Client: The site I care about has a single tryptophan, set in a loop among mostly helical, largely hydrophobic surroundings. The target is subunit E of the Enterococcus V-type ATPase, or possibly one domain of it: MEAIEKIIQQLNEQAAAERQTLEANEQQRIEQEHQASLTEIELEHKKRLDKSLKALDQKYKQQANRQQVETKQAVLNQKQTFLELLFEDAVEAMEQWDVEKQRAFGNQALMNVTGINGEVVFVCGEKSRAAFSNEWIAEQNKVLPFQLVASEDLLKNQAGFVINDRGVQYNFLFRTLVQDIQSEMSYELAQEFFA

My starting design is an 86-residue minibinder: MKFRDKWMSFFSPEAKYVILEAIFEALEKRIERVRERIEEAEEDDDDDDDDDEELEELEEDLEALSKLRGQIKGALKPTKEEIREQ

Folding the sequences together gives this model.
Amino acid sequence: MEAIEKIIQQLNEQAAAERQTLEANEQQRIEQEHQASLTEIELEHKKRLDKSLKALDQKYKQQANRQQVETKQAVLNQKQTFLELLFEDAVEAMEQWDVEKQRAFGNQALMNVTGINGEVVFVCGEKSRAAFSNEWIAEQNKVLPFQLVASEDLLKNQAGFVINDRGVQYNFLFRTLVQDIQSEMSYELAQEFFA
Amino acid sequence: MKFRDKWMSFFSPEAKYVILEAIFEALEKRIERVRERIEEAEEDDDDDDDDDEELEELEEDLEALSKLRGQIKGALKPTKEEIREQ
């Protein structure tokens, strides 16, 4: 009886120790799986965050580049507007030239005309009538290789003159000359901006 | 030959220079007007937000006009040399 009870007690103690070992091993296994899961979640979160930050950075760089292009275009448009206003002011200043200055311009313009012979129709601008009088035309006819024939018609609201040689018009109206310079400068501004 | 090329060849460098000079003088007057408005805005010297926005716009205008002045002045120099070569 006493020997059998000792054997039973030893078997029960051995079974309890085995249970405790199995429970401890399972608990350690669960903790290892939990820590591995946490590590995997943290790595996935860091990957997603890094991708989001890189995407945001590229979005800011694209916005900055777009704003820079828009600013350059706005400056070009403003330069065009200033040119238009300035050229109107320049035409007004030329229209206010005294008779002698307008005549000096006319003398130089006609002296540079080549390839004309015979009679050429001269049409004066209304605002330049005092400068390009019949007396002035007569003086030009003494030195030119062609003959100016004054038209009775005036060009309304214009300064300067036009000459017509058998259908070929030579335009020396102040507004037209300034507009030609304006067009050349506007083209150069566009080329400079996009160079 | 194009019509524009034909009458532009009759356009003397002296006449071109005079027209460019008129444009430059008009530009100088406009720059001076903008400078005067900037000085008036700075003399008000208060914390009004409307004054700060107006001043910033005026300074942008002055910068744009000053760049344009440099470009017109750059056109005047070659034209003056062309006159001397005649």

Consultant: Every structure and every change in binding here is a computer prediction, with nothing measured. The binder meets the target with an N-terminal loop and two helices. Its first helix runs past that tryptophan, the target's Trp97, and its second lies against the target's Phe82, Leu83 and Leu86.

Client: Taking that design as the current lead, what does L68S do?

Consultant: Predicted affinity falls. Leu68, on the binder's second helix, rests against the target's Leu83 and Leu86. Serine is short and polar, so it probably leaves those leucines uncovered, though the candidate has no reliable pose to confirm this.

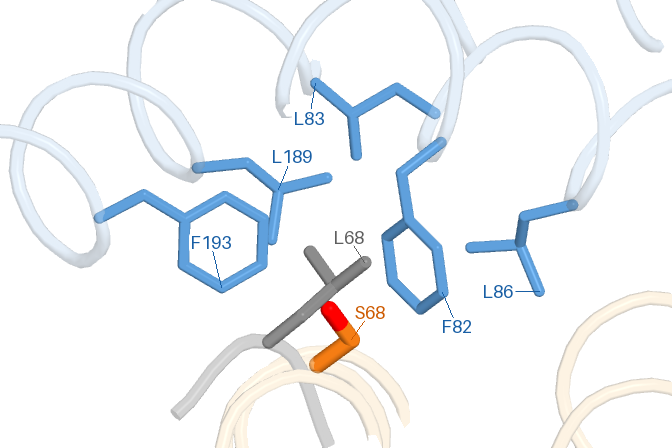
L68S beside target Phe82, Leu83, Leu86, Leu189 and Phe193, with the old side chain gray, the new one orange and the target's residues blue. Here and below, any dashes link polar atoms that lie close in one sampled model; the description keeps to bonds found in a majority of the models.

Client: What about L20Y together with A22Y?

Consultant: The pair is predicted to be harmful. On the binder's first helix, Leu20 only grazes the target's Ile181 and Met185, and Ala22 grazes its Ala90. Two tyrosines may be too bulky here, but their placement is uncertain and neither can be blamed alone.

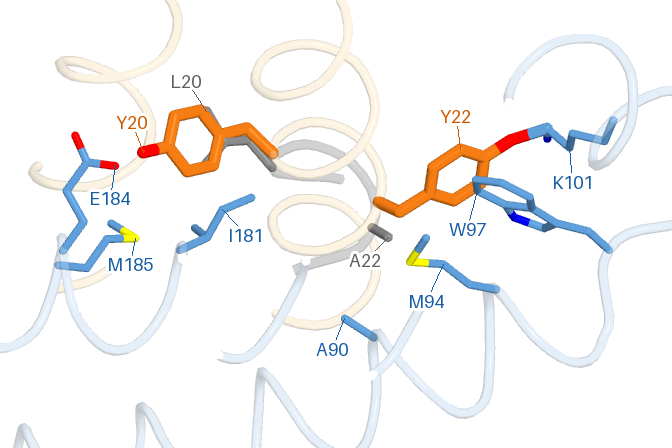
L20Y and A22Y near target Ala90, Met94, Trp97, Ile181, Glu184 and Met185.

Client: And F10V with L68K?

Consultant: This lowers predicted affinity. The binder's loop residue Phe10 covers the target's Val113, Thr114 and Tyr170, and valine has less reach. Lysine at 68 would bring a charge up to the target's Leu83 and Leu86. Either could be costly, and no dependable pose emerges.

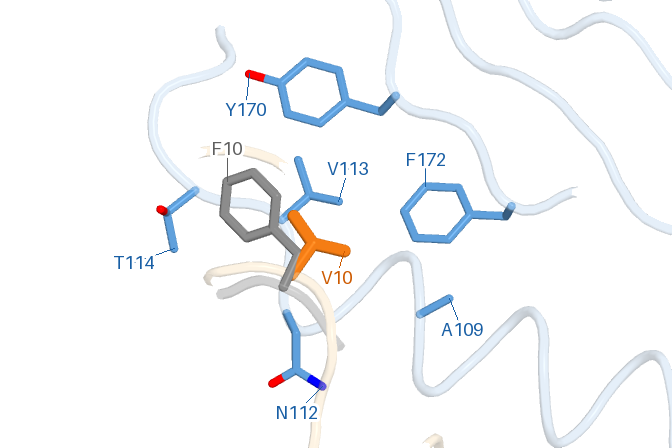
F10V among target Ala109, Asn112, Val113, Thr114, Tyr170 and Phe172.

Client: How does L68M fare?

Consultant: It is predicted to be harmful. Methionine is hydrophobic like leucine, but unbranched and more flexible, and this candidate does not settle convincingly on the target. I infer that the patch around the target's Leu83 and Leu86 needs the right shape as well as a nonpolar partner.

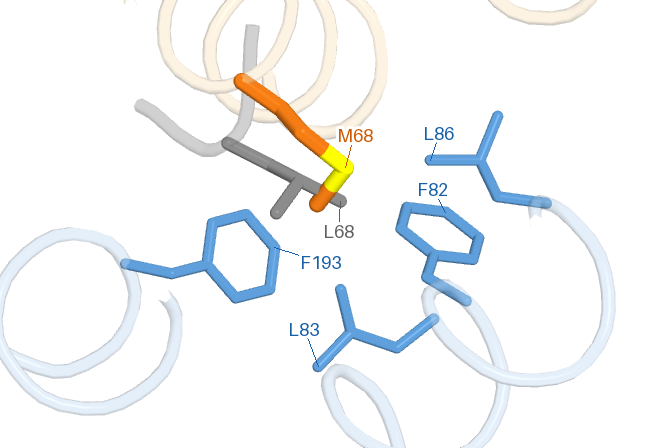
L68M with target Phe82, Leu83, Leu86 and Phe193.

Client: What happens with I19F?

Consultant: Predicted affinity drops. Ile19, on the binder's first helix, nestles among the target's Met94, Leu177, Val178 and Ile181. A rigid ring plausibly overfills that pocket, although the new pose is too uncertain to show it.

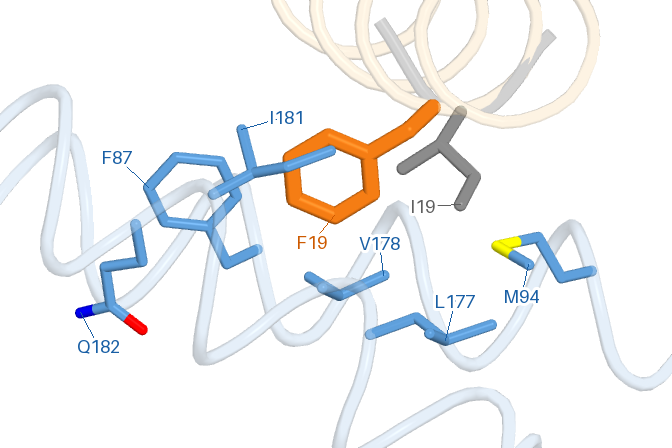
I19F laid onto the earlier design's pose, amid target Phe87, Met94, Leu177, Val178, Ile181 and Gln182.

Client: Suppose the edits are K16E and L27Q.

Consultant: Together they are predicted to be harmful. Both are on the binder's first helix, where Lys16 brushes the target's Ile181 and Leu27 leans on its Leu86. One edit reverses a charge and the other makes a hydrophobic contact polar. With no trustworthy pose, I cannot divide the loss between them.

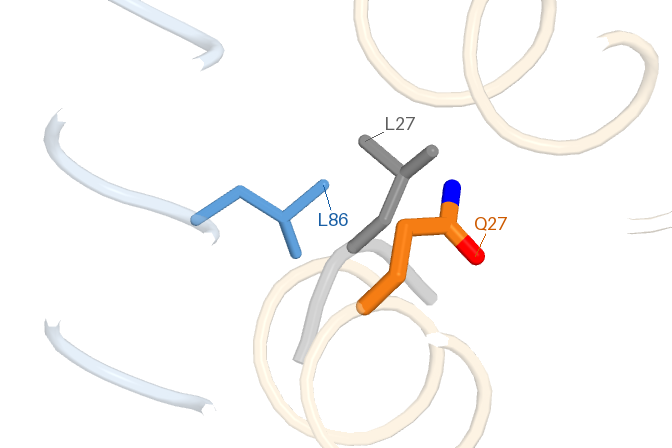
L27Q next to target Leu86.

Client: What does R30N give?

Consultant: A fall in predicted affinity. Arg30, further along the binder's first helix, forms a salt bridge with the target's Asp89. Asparagine is shorter and uncharged, so losing that bridge is the likely cause, though the new arrangement is unresolved.

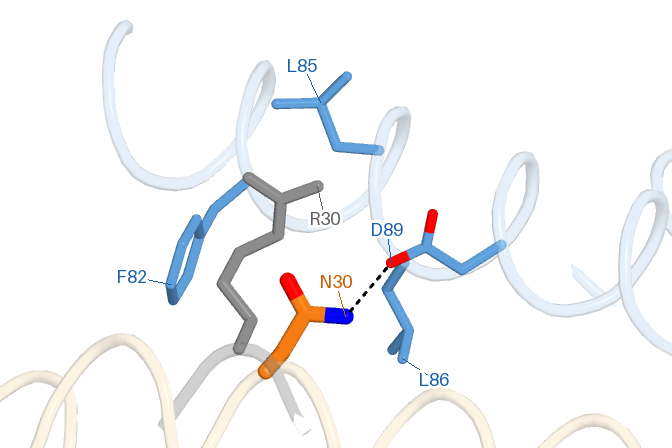
R30N with target Phe82, Leu85, Leu86 and Asp89.

Client: And W7N?

Consultant: Predicted affinity rises, and this candidate becomes the current lead. The binder's loop residue Trp7 lies against the target's Thr176, whereas Asn7 just skims its Asn171. Nearby, the binder's Lys6 gains a backbone-to-backbone hydrogen bond with target Gln169, and its Met8 settles on target Tyr170. Binder Phe11 loses target Leu177, and binder Gln71 loses its hydrogen bond to target Glu192. Removing the large ring may let the loop lie more comfortably along the target's strand.

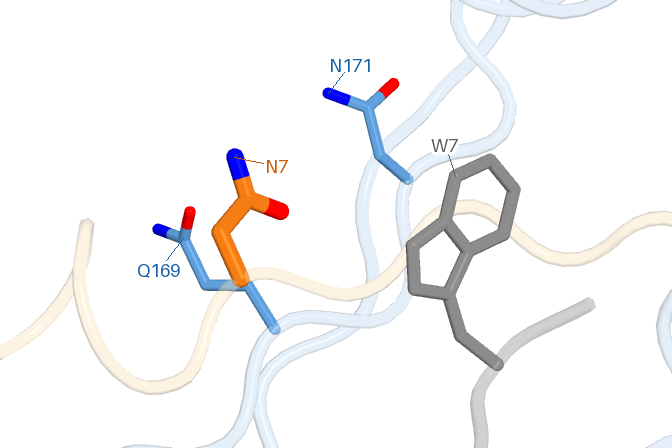
W7N near target Gln169 and Asn171, with the old binder laid onto the new pose.

Client: With Asn7 in place, what about E14I?

Consultant: It is predicted to be harmless, with no clear gain, so the current lead stays. Glutamate and isoleucine at this position on the binder's first helix both rest on the target's Gln108, suggesting that the contact needs no charge. The hydrogen bond from binder Gln71 to target Glu192 also returns.

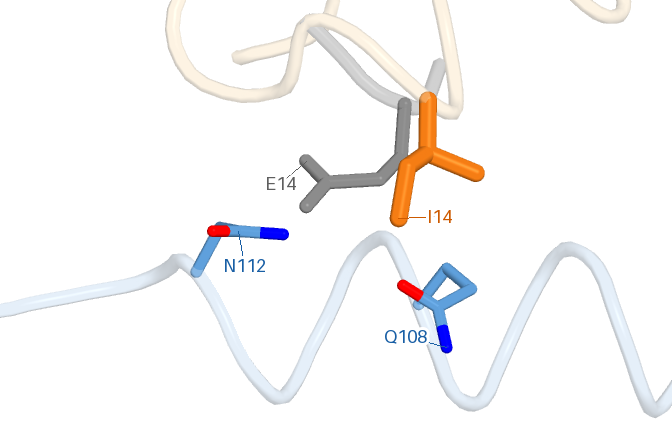
E14I beside target Gln108 and Asn112.

Client: How about A26S plus L68Y?

Consultant: Predicted affinity goes down. Ala26, on the binder's first helix, sits against the target's Asp89 and Ala90, and serine adds polarity there. Tyrosine at 68 may crowd the target's Leu83 and Leu86. The pose is unreliable and the edits cannot be separated, but the result fits the other losses on replacing Leu68.

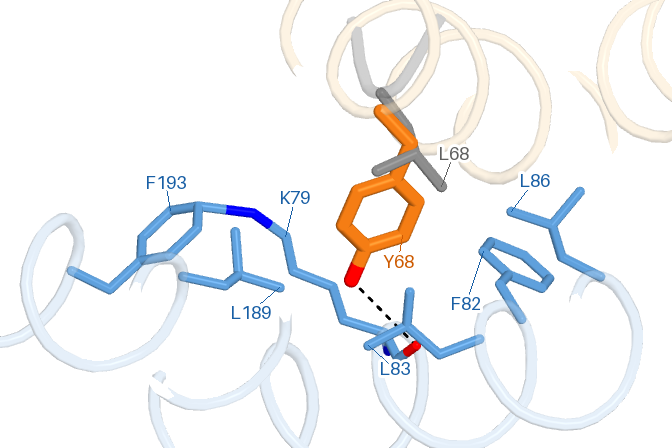
L68Y among target Lys79, Phe82, Leu83, Leu86, Leu189 and Phe193.

Client: What comes of L20M?

Consultant: Predicted affinity holds about steady. The binder's Met20 makes fuller contact with the target's Ile181 than leucine does, but the backbone bond between binder Lys6 and target Gln169 disappears. The two may offset each other, and the edit is not kept.

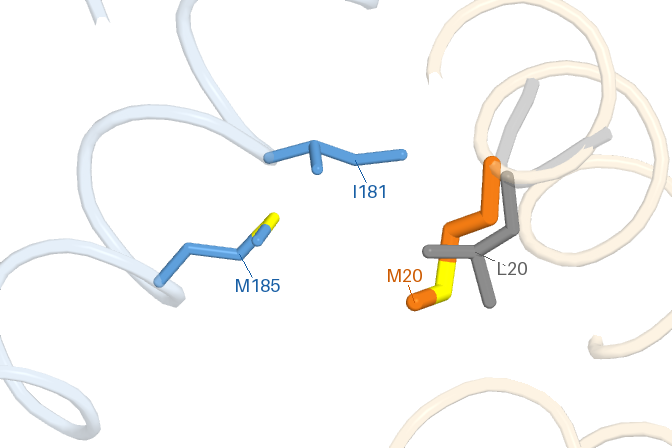
L20M with target Ile181 and Met185.

Client: And F10A combined with I19S?

Consultant: The combination is predicted to be harmless, though it does not replace the current lead. In that design the binder's Phe10 only brushes target Leu177, so little seems lost when alanine makes no lasting contact. Ser19 merely skims the pocket that Ile19 occupies. Binder Glu14 gains a hydrogen bond to target Asn112, while binder Lys6 and Ser12 lose their hold on target Val168 and Asn112, respectively. The pocket appears to tolerate a small polar residue, at least in this pairing.

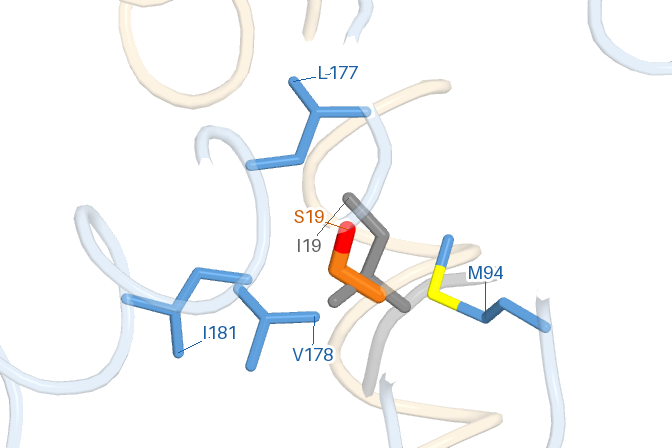
I19S facing target Met94, Leu177, Val178 and Ile181.

Client: What is the effect of M8K?

Consultant: Predicted affinity is essentially unchanged, and the current lead stands. In the binder's loop, Met8 rests on the target's Tyr170, while lysine only grazes Tyr170 and Asn171. Binder Phe11 regains target Leu177, which may compensate.

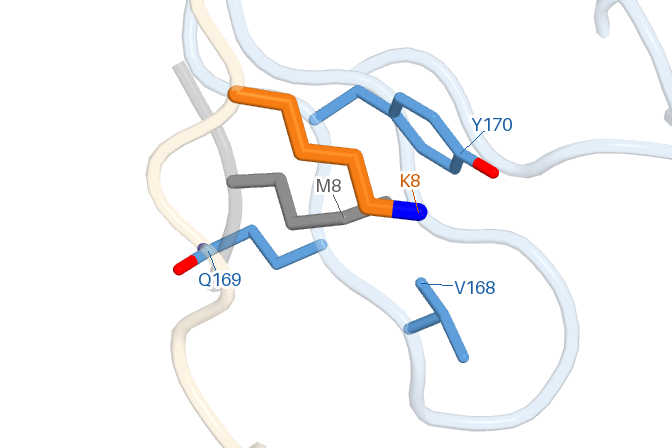
M8K near target Val168, Gln169 and Tyr170.

Client: What about I19H?

Consultant: Predicted affinity falls sharply. The binder's Ile19 fits against the target's Leu177, Val178 and Ile181, and histidine leaves no credible pose. Since serine is tolerated and phenylalanine is not, I suspect the ring is the main problem, perhaps made worse by burying its polar nitrogens.

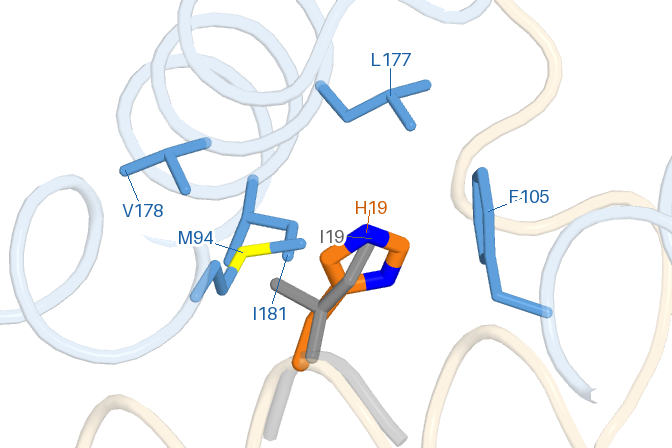
I19H among target Met94, Phe105, Leu177, Val178 and Ile181.

Client: And R30S?

Consultant: That edit is predicted to be harmful. Serine cannot reproduce the salt bridge from the binder's Arg30 to the target's Asp89, and the placement becomes doubtful. As with asparagine, this points to a need for a long, positive side chain.

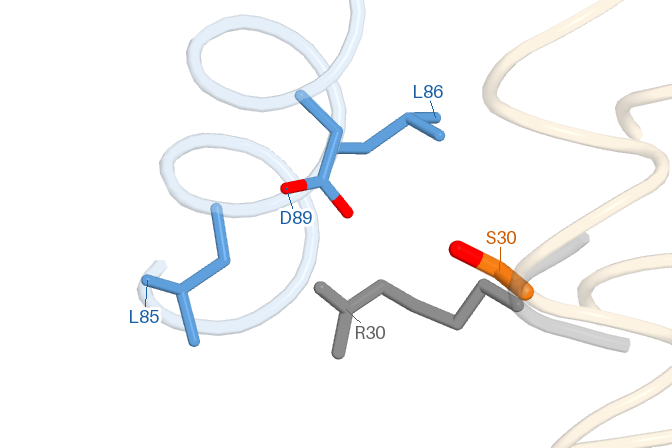
R30S beside target Leu85, Leu86 and Asp89.

Client: How do M8H and S9K do together?

Consultant: They leave predicted affinity about level and are not carried forward. Binder position 8 trades the target's Tyr170 for its Asp180, while Lys9 gives up the hydrogen bond Ser9 makes to Asp180 and finds no stable partner. Binder Phe11 picks up target Leu177, and Lys6 loses its backbone bond to target Gln169. The loop seems to have several comparable arrangements.

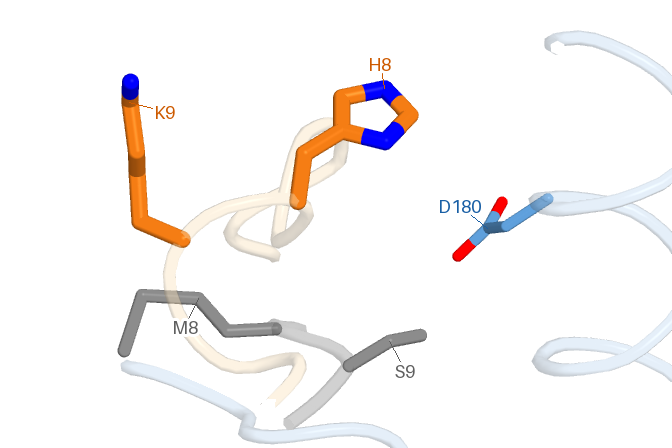
M8H and S9K near target Asp180, with the old binder laid onto the new pose.

Client: What does I19T do?

Consultant: It is predicted to be helpful and gives a new current lead. Threonine touches the same target residues as isoleucine, Leu177, Val178 and Ile181, but the pose shifts. The binder's Phe11 now meets target Tyr170, and its Ser12 leaves target Asn112 to rest on Phe172 and hydrogen-bond to the backbone of Ala109. Binder Lys6 lets go of target Val168 and Gln169. Threonine is branched like isoleucine but smaller, so it may let the helix seat differently while keeping contacts that serine only skims.

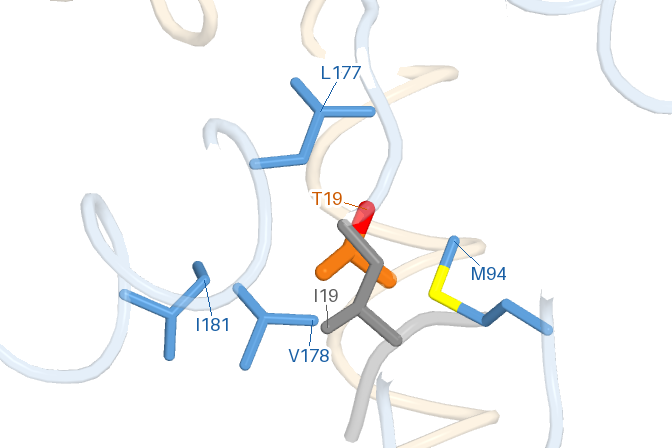
I19T with target Met94, Leu177, Val178 and Ile181.

Client: On top of Asn7 and Thr19, what about K16R with A26I?

Consultant: Predicted affinity rises, so both edits join the current lead. The binder's Lys16 touches target Ile181 and forms a salt bridge with Glu184; arginine keeps only the bridge. Ile26 retains alanine's contacts with target Asp89 and Ala90 and extends to Ala93. Binder Arg30 adds contact with target Leu86, Leu68 moves from target Leu83 to Phe87, and Ile23 loses target Ala90. Better coverage of the target's small alanines is a plausible reason, but neither edit can be credited alone.

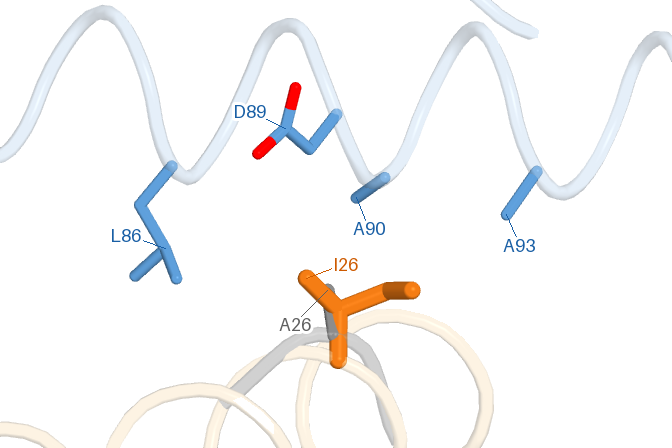
A26I against target Leu86, Asp89, Ala90 and Ala93.

Client: Which design is best overall?

Consultant: The one carrying W7N, K16R, I19T and A26I. Its predicted affinity is far above that of the start, and its interface is modelled with confidence. Its sequence is: MKFRDKNMSFFSPEARYVTLEAIFEILEKRIERVRERIEEAEEDDDDDDDDDEELEELEEDLEALSKLRGQIKGALKPTKEEIREQ

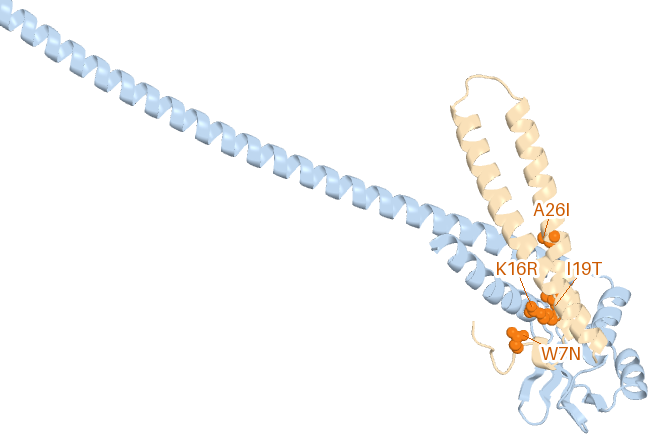
The whole final complex, with the target pale blue, the binder pale orange and the side chains that differ from the start as orange spheres.

Client: So what does this target want from a binder?

Consultant: The predictions favor a mostly hydrophobic face on two helices, flanked by salt bridges. On the binder's first helix, Ala15 and Val18 cover the target's Phe105, with Val18 also meeting Trp97. Ile23, Ile26 and Leu27 cover the target helix from Leu86 to Ala93. Position 19 does best with a compact, branched threonine against target Leu177, Val178 and Ile181. Long, positive side chains at 16 and 30 pair with target Glu184 and Asp89.

On the second helix, leucine is favored at 68, where it ends up against target Phe87, Met185 and Leu189, while the binder's Asp61 and Leu65 cover target Phe82. The loop is more forgiving: asparagine is preferred to tryptophan at 7, positions 8 to 10 accept some variation, and Phe11 and Ser12 lie on target Phe172.

The predictions argue against rings at 19, short neutral residues at 30 and replacing Leu68, even with methionine. They also disfavor tyrosines at 20 and 22 together, and glutamate at 16 combined with glutamine at 27.